User: The target is an HTH luxR-type domain-containing protein.

Target sequence: MSIMKRIADEFGLDHVTIMAAPTPHDLAIAPLVLESTLPQQFAREFDKHQFLRHCPILPKFANTVLPQTWHLGENGPSSSFFCPDKMHELMTRFGLLMGTIFPMNSVDTGRYFLRYDGQRPPLHQVELNELGMISLHAFDVYDRMRRAETAVPNILSARELEVLRWTAQGKTSIEIGQILSLSDHTVNAYMTNAIKKLDCVNRTQLVAKAIRLKLIN

Starting minibinder: SATLESIKSNVEQAREKLTKGEFSQEVIDILNQLASDIIEYPPDPALQEELDIIREIKEKVKDQNSAIAKRIKVLLFLAEMLLELKLIIAEMES

A model of the two together, with the target as the first chain:
């Protein structure tokens, strides 16, 4: 976060936010925010009034992966950022007069937004290009750290992972033993250890939990 | 191909020219090549020395405000950020 804040400061932007990219089914932004320099009160008030549905920028990402810039300006039907008056007032009060949203993809297929918000004049194209490229590098490091923090570190041995991968593909213990040159008793021992290590009660729960923890695909 | 020696050489050339007050297109070219090399070069703790030198240069030129100096200051900031991000990856992999 501190590097992203320094990037924001260099470009005269007051705030940076990393969040999960909203889907059409999302009703609120607060659960989506991973890290932000904005006061939590902004997201709480934003969600209290259900403003996510009225954001004029988010629909643009249905048709493009390019960064989207916006400028709050005078609120009206012809404005480039038309929204409810209460939303306009909220954004003005928190100093969100302009911004840019960079769509970012994790290697784990998760979709994120890296947002910058501020009160400066609109970014020139050269500035947007520089900000975009350095932000991509910064997001890559953030994503590496995020994935490392959510990984279950070395809980399962290499053999337990092999057994688990074949189990997830529907193989029996006898079949796995044939594949790995192990007895079915040895395969069952690895399975039992994996169940115990992940605090599961059976094979079905083990596979489901291992997929949720990204130990297998 | 980017090497630690090429990165060190470009950082030293930038330091020498800017310390002498040479704010030129040649310095811009050096800093652009430096950024490209940092991106390509693998994570390596040895880059800390280069980060320290870039920070020294930034401090020395902070009060220069000509059009070319402003462009050079942006390029110095980008080099600093790229080095810092690369060093974070190196720390994670250690």
């Amino acid at each position: 976060m501190s590097i992203m804040k320094r990037i924001a400061d260099e470009f005269g932007l007051d705030h940076v936010t990393i969040m999960a990219a909203p889907t059409p089914h999302d009703l609120a932004i607060a659960p989506l925010v991973l890290e932000s320099t904005l006061p939590q009160q902004f997201a709480r008030e934003f969600d209290k009034h259900q403003f996510l549905r009225h954001c004029p920028i988010l629909p643009k990402f249905a048709n493009t992966v390019l960064p989207q810039t916006w400028h709050l300006g005078e609120n009206g039907p012809s404005s480039s950022f038309f929204c409810p008056d209460k939303m306009h007032e909220l954004m003005t009060r928190f100093g969100l007069l302009m911004g840019t949203i960079f769509p970012m993809n994790s290697v784990d297929t998760g979709r994120y937004f890296l947002r910058y918000d501020g009160q400066r004049p609109p970014l020139h194209q050269v500035e947007l290009n520089e900000l975009g490229m350095i932000s991509l590098h910064a997001f890559d490091v953030y994503d590496r750290m995020r994935r490392a923090e959510t990984a279950v570190p070395n809980i399962l041995s290499a053999r337990e992972l092999e057994v688990l991968r074949w189990t997830a593909q529907g193989k029996t213990s006898i079949e796995i033993g044939q594949i790995l040159s192990l007895s079915d008793h040895t395969v069952n021992a690895y399975m039992t250890n994996a169940i115990k290590k992940l605090d599961c009660v059976n094979r079905t729960q083990l596979v489901a939990k291992a997929i949720r923890l990204k130990l297998i695909n | 191909s980017a090497t630690l020696e090429s990165i060190k050489s470009n950082v030293e050339q930038a330091r020498e020219k800017l310390t002498k007050g040479e704010f030129s297109q040649e310095v811009i070219d050096i800093l652009n090549q430096l950024a490209s090399d940092i991106i390509e070069y693998p994570p390596d703790p040895a880059l800390q020395e280069e980060l320290d030198i870039i920070r020294e240069i930034k401090e020395k030129v902070k009060d220069q405000n000509s059009a070319i100096a402003k462009r050079i200051k942006v390029l110095l900031f980008l080099a600093e950020m790229l080095l810092e991000l690369k060093l974070i990856i190196a720390e994670m992999e250690s």

All structures here are modelled, so every effect on binding is a prediction, not a measurement.

What does mutating binder Met81 to Ile do?

Model: Predicted affinity increases, and this variant becomes the baseline. On the binder's fourth helix, both side chains meet target Ile7 and Ile134, but Ile trades contact with target Arg6 for Ile3. A branched side chain may suit that hydrophobic cluster, at least in this version of the binder.

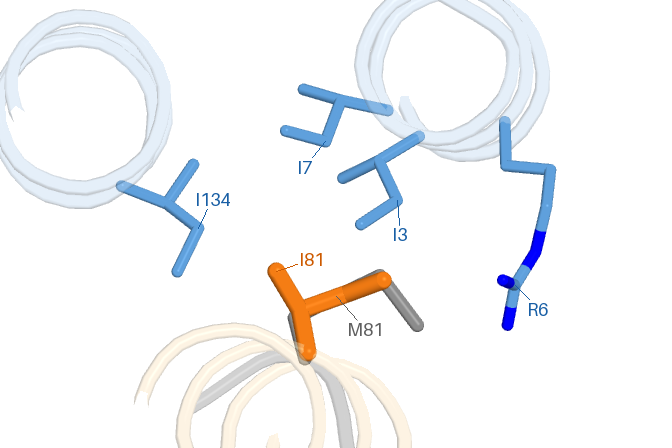
Met81 to Ile, with the old side chain gray, the new one orange, and target Ile3, Arg6, Ile7 and Ile134 blue. The close-ups each come from a single predicted structure, whose polar contacts are dashed; a bond that most other predictions lack is treated as absent in the text.

User: What about Arg15 to Lys?

Model: It ranks about the same, so the baseline stays. Neither side chain at this first-helix position holds a contact with the target.

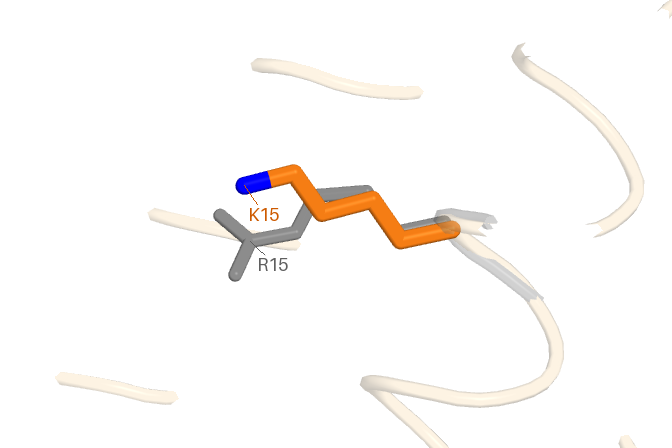
Arg15 to Lys, with no target residue close enough to draw.

User: And Val74 to Arg?

Model: This variant comes out far ahead in the prediction and is carried forward. Val, on the fourth helix, only grazes target Glu10 and Glu130. Arg lies against both, forms salt bridges with them, hydrogen-bonds to the Glu10 backbone and reaches target Phe11. The gain probably comes from giving this acidic patch a polar partner long enough to engage it.

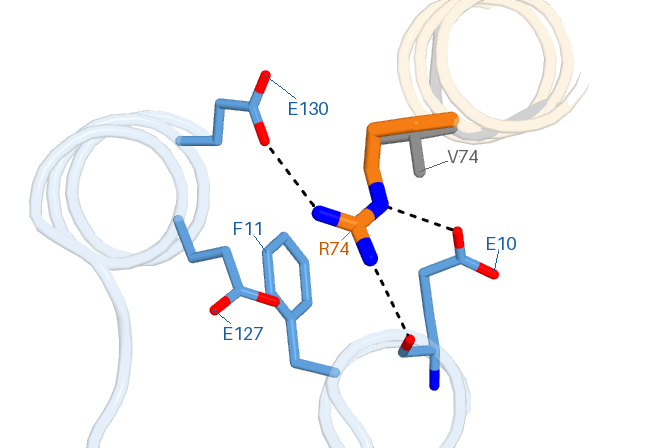
Val74 to Arg beside target Glu10, Phe11, Glu127 and Glu130.

User: How do Glu80 to Tyr, Ile81 to Leu and Met92 to Trp fare together?

Model: They rank far worse and are dropped. All lie on the fourth helix. Tyr80 gives up a salt bridge to target Arg6 and only brushes it, Leu81 keeps the same partners, and Trp92 stays against target Arg144 while exchanging Met145 for Ala148.

Elsewhere, binder Ile88 loses target Val141, although binder Glu93 gains a salt bridge to Arg144 and binder Arg55 no longer sits near the like-charged Arg6. The lost bridge and packing are plausible causes, but no single mutation can be blamed.

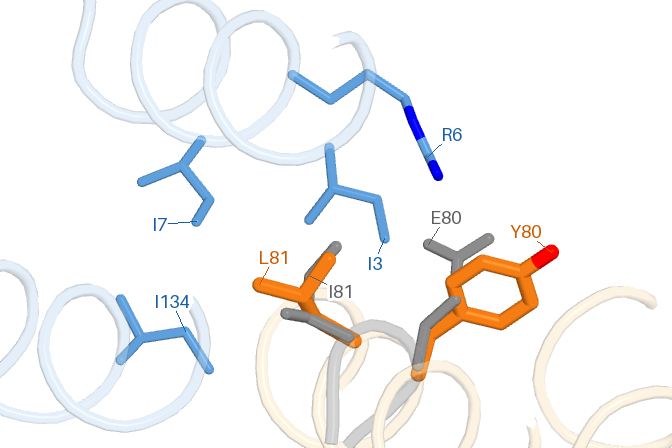
Ile81 to Leu and Glu80 to Tyr beside target Ile3, Arg6, Ile7 and Ile134.

User: What about combining Arg74 to Tyr, Glu84 to Tyr and Leu85 to Tyr?

Model: Predicted affinity decreases sharply, and the baseline stands. In the baseline's fourth helix, Arg74 pairs with target Glu10 and Glu130, Glu84 pairs with target Arg6, and Leu85 nestles among target Ile3, His137, Ala138 and Val141. The variant cannot be placed reliably on the target, so its contacts are unknown. Lost charge pairing and added bulk could both contribute.

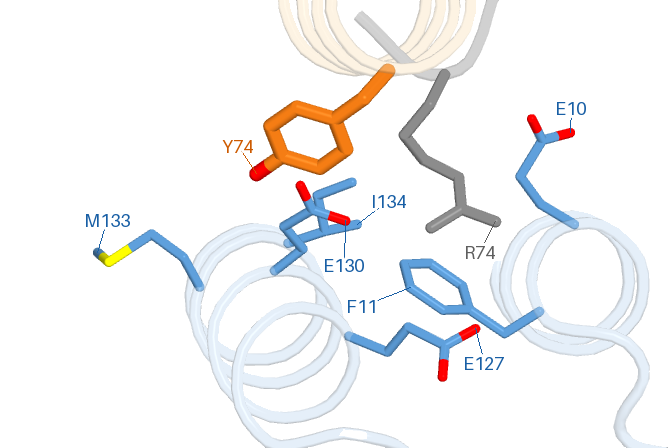
Arg74 to Tyr with target Glu10, Phe11, Glu127, Glu130, Met133 and Ile134.

User: What does Thr19 to Ser do?

Model: Predicted affinity is essentially unchanged, and Thr stays. This first-helix position has no lasting target contact either way.

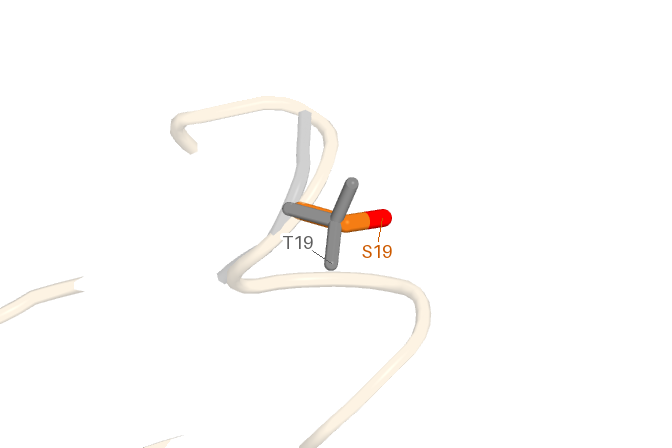
Thr19 to Ser, with no target residue nearby.

User: And Glu16 to Ser?

Model: It comes out level and is not kept. The mutation removes a charge from the first helix, but neither residue engages the target steadily.

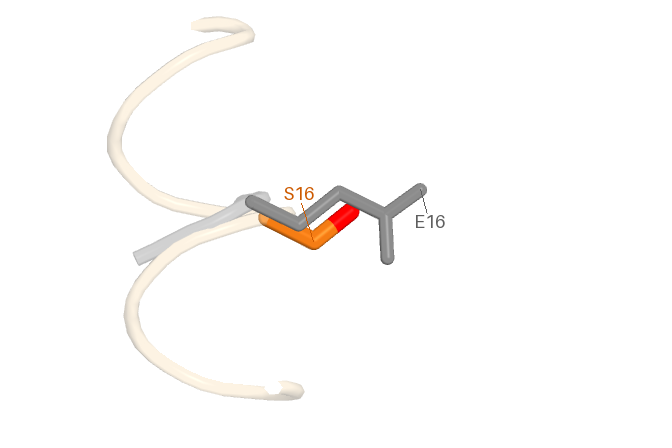
Glu16 to Ser, with no target residue in drawing range.

User: What happens with Ser24 to Asn, Ala35 to Lys and Ala67 to Glu?

Model: The variant ranks better, and all three mutations enter the baseline. Position 24, in a loop, and position 67, on the fourth helix, make no persistent target contact before or after. On the second helix, Lys35 just reaches target Met133, which Ala did not. Binder Glu93 also gains a salt bridge to target Arg144. That might help, but the contacts do not reveal which mutation matters.

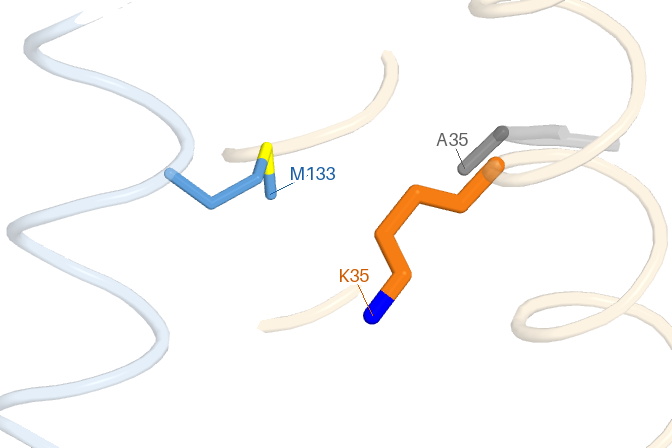
Ala35 to Lys beside target Met133.

User: How does Val11 to Ile fare?

Model: The ranking hardly moves, so Val remains. Both residues sit in the first helix without a stable target contact.

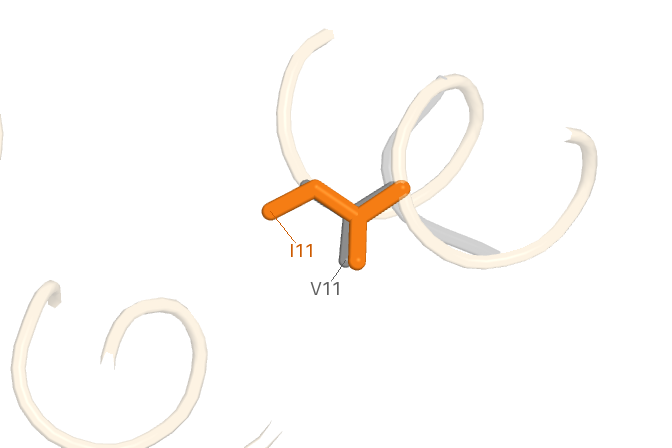
Val11 to Ile, with no target residue near enough to show.

User: What if Ile81 goes back to Met?

Model: It ranks about the same, and Ile is retained. Met again touches target Arg6 instead of Ile3, keeping Ile7 and Ile134. The earlier advantage of Ile is not seen in this baseline, and the contacts do not explain why.

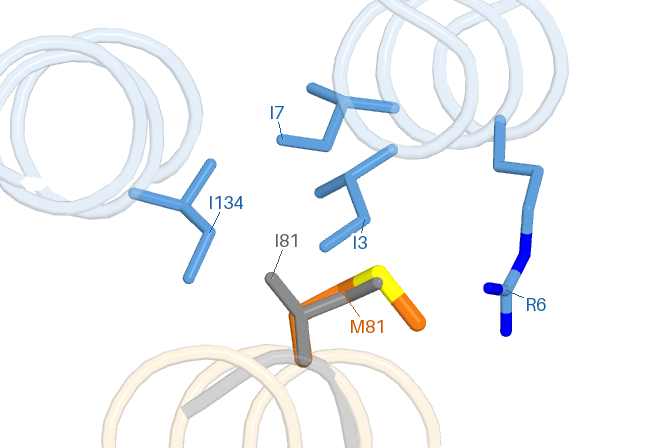
Ile81 to Met beside target Ile3, Arg6, Ile7 and Ile134.

User: And Leu78 to His?

Model: This one comes out behind in the prediction, so Leu stays. Both residues rest against target Glu130 and Ile134 from the fourth helix, but the variant loses the bridge between binder Glu93 and target Arg144. A polar ring may also be a poorer match than Leu for hydrophobic Ile134.

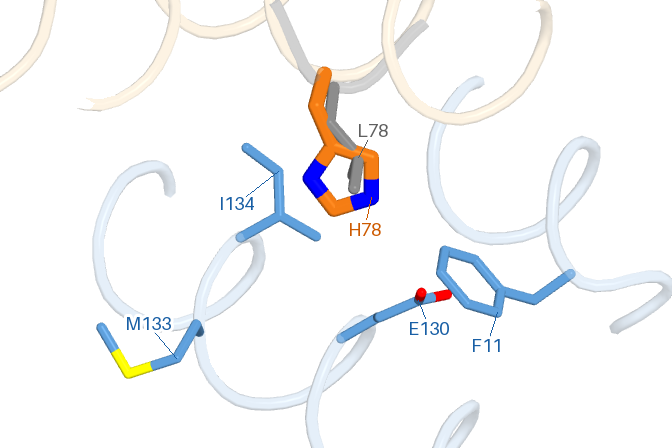
Leu78 to His beside target Phe11, Glu130, Met133 and Ile134.

User: What about Ile39 to Lys?

Model: Predicted affinity holds steady, and the baseline is unchanged. Either second-helix side chain leans on target His137, so the hydrocarbon stretch of Lys can perhaps stand in for Ile.

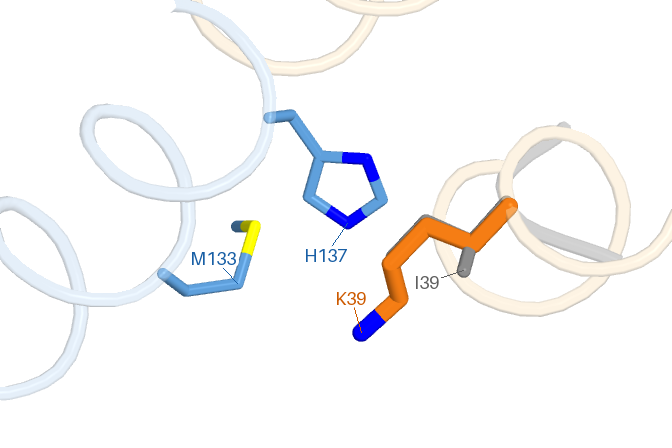
Ile39 to Lys beside target Met133 and His137.

User: What does Arg74 to His do?

Model: It ranks level with the baseline, which keeps Arg. His replaces the salt bridges to target Glu10 and Glu130 with hydrogen bonds and still lies against Glu10 and Phe11, while binder Leu78 loses its contact with Glu130. This suggests that polar bonding to both glutamates matters more than a full positive charge.

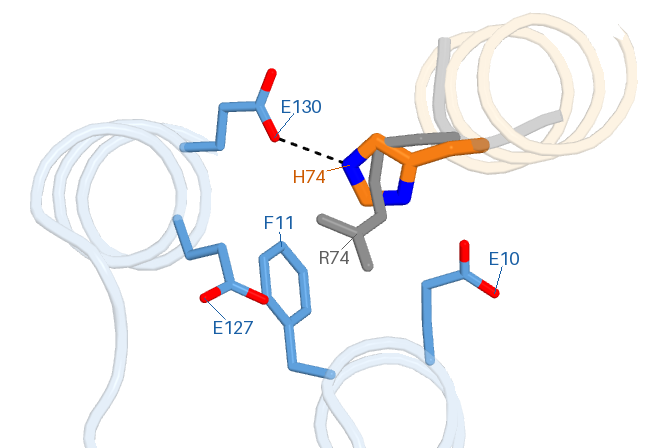
Arg74 to His beside target Glu10, Phe11, Glu127 and Glu130.

User: And Phe77 to His?

Model: Predicted affinity decreases greatly, and the mutation is discarded. Phe, on the fourth helix, covers target Arg6, Ile7 and Glu10. His keeps Arg6 and Glu10, hydrogen-bonding to the latter, but loses Ile7. Binder Leu78 and Ile81 also lose target Ile134 and Ile3, respectively.

Binder Arg74 gains a salt bridge to target Glu127, and binder Arg55 no longer lies near Arg6, but these changes apparently cannot offset the loosened hydrophobic packing.

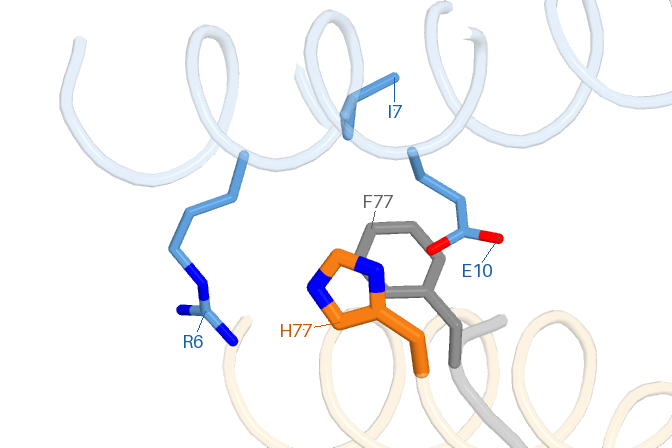
Phe77 to His beside target Arg6, Ile7 and Glu10.

User: How about Leu85 to Ile?

Model: The two come out about even, and Leu stays. On the fourth helix, Ile keeps target His137, Ala138 and Val141 but misses Ile3, and binder Ile89 loses Val141. The remaining hydrophobic contact seems sufficient.

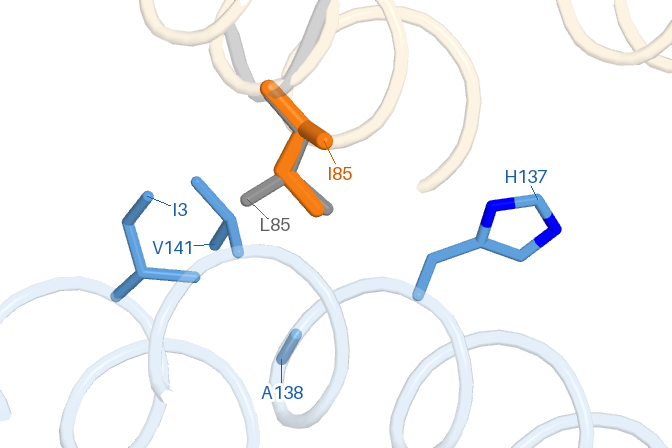
Leu85 to Ile beside target Ile3, His137, Ala138 and Val141.

User: What happens with Ile81 to Val?

Model: There is no clear change in predicted affinity, so Ile remains. The shorter Val keeps target Ile134 but loses Ile3 and Ile7, and binder Lys58 replaces Arg55 as the positive charge near target Arg6. Position 81 appears to tolerate several hydrophobic shapes.

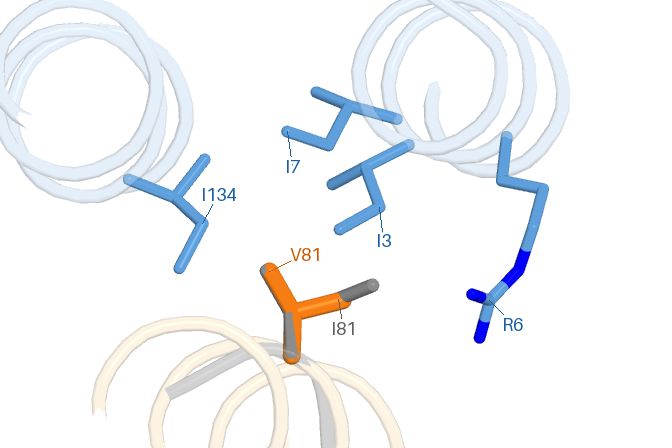
Ile81 to Val beside target Ile3, Arg6, Ile7 and Ile134.

User: And Glu91 to Lys?

Model: It ranks about the same and is not adopted. Although it is on the fourth helix, this position makes no steady contact with the target with either charge.

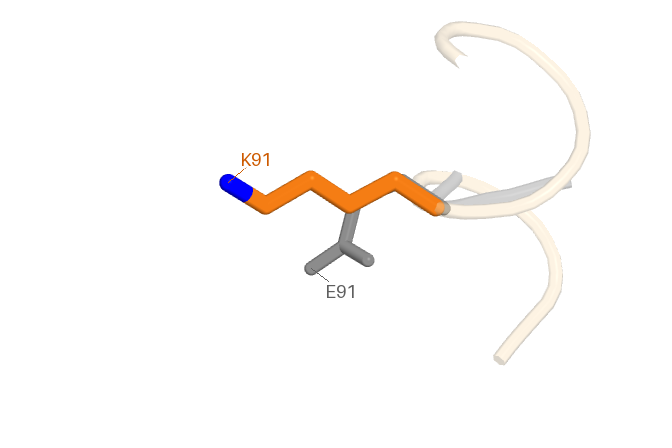
Glu91 to Lys, with no target residue close by.

User: Which design ranks best overall?

Model: The baseline carrying Ser24 to Asn, Ala35 to Lys, Ala67 to Glu, Val74 to Arg and Met81 to Ile. It ranks far better than the start, and its interface is predicted with confidence.

Its sequence: SATLESIKSNVEQAREKLTKGEFNQEVIDILNQLKSDIIEYPPDPALQEELDIIREIKEKVKDQNSEIAKRIKRLLFLAEILLELKLIIAEMES

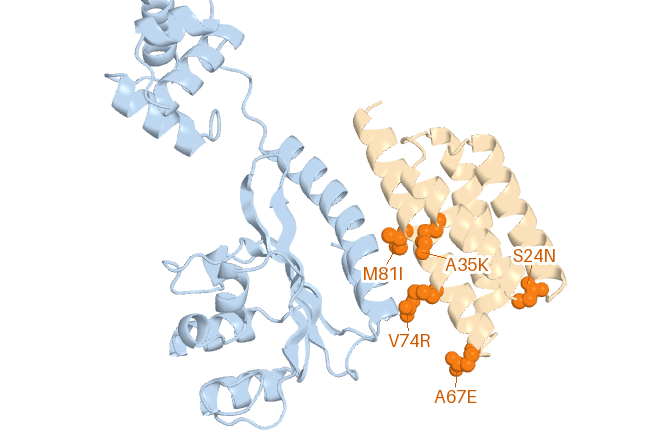
The whole final complex, with the target pale blue, the binder pale orange and side chains that differ from the start as orange spheres.

User: What does this target want from a binder?

Model: The predictions favor a helix with a hydrophobic face and polar flanks. Binder Phe77, Leu78, Ile81, Leu82 and Leu85 cover the surface around target Ile3, Ile7, Ile134 and His137, while binder Ile88, Ile89 and Met92 continue across target Val141, Arg144 and Met145. Position 81 also accepts Met or Val, and 85 accepts Ile.

On the flanks, binder position 74 favors Arg or His, which can bond to target Glu10 and Glu130. Binder Glu80 and Glu84 pair with target Arg6, and binder Glu93 with target Arg144, though no variant isolates their contributions.

The predictions argue against His at 78 and especially at 77, and against combinations that add bulky aromatics while removing salt bridges. Single mutations away from the interface make little difference.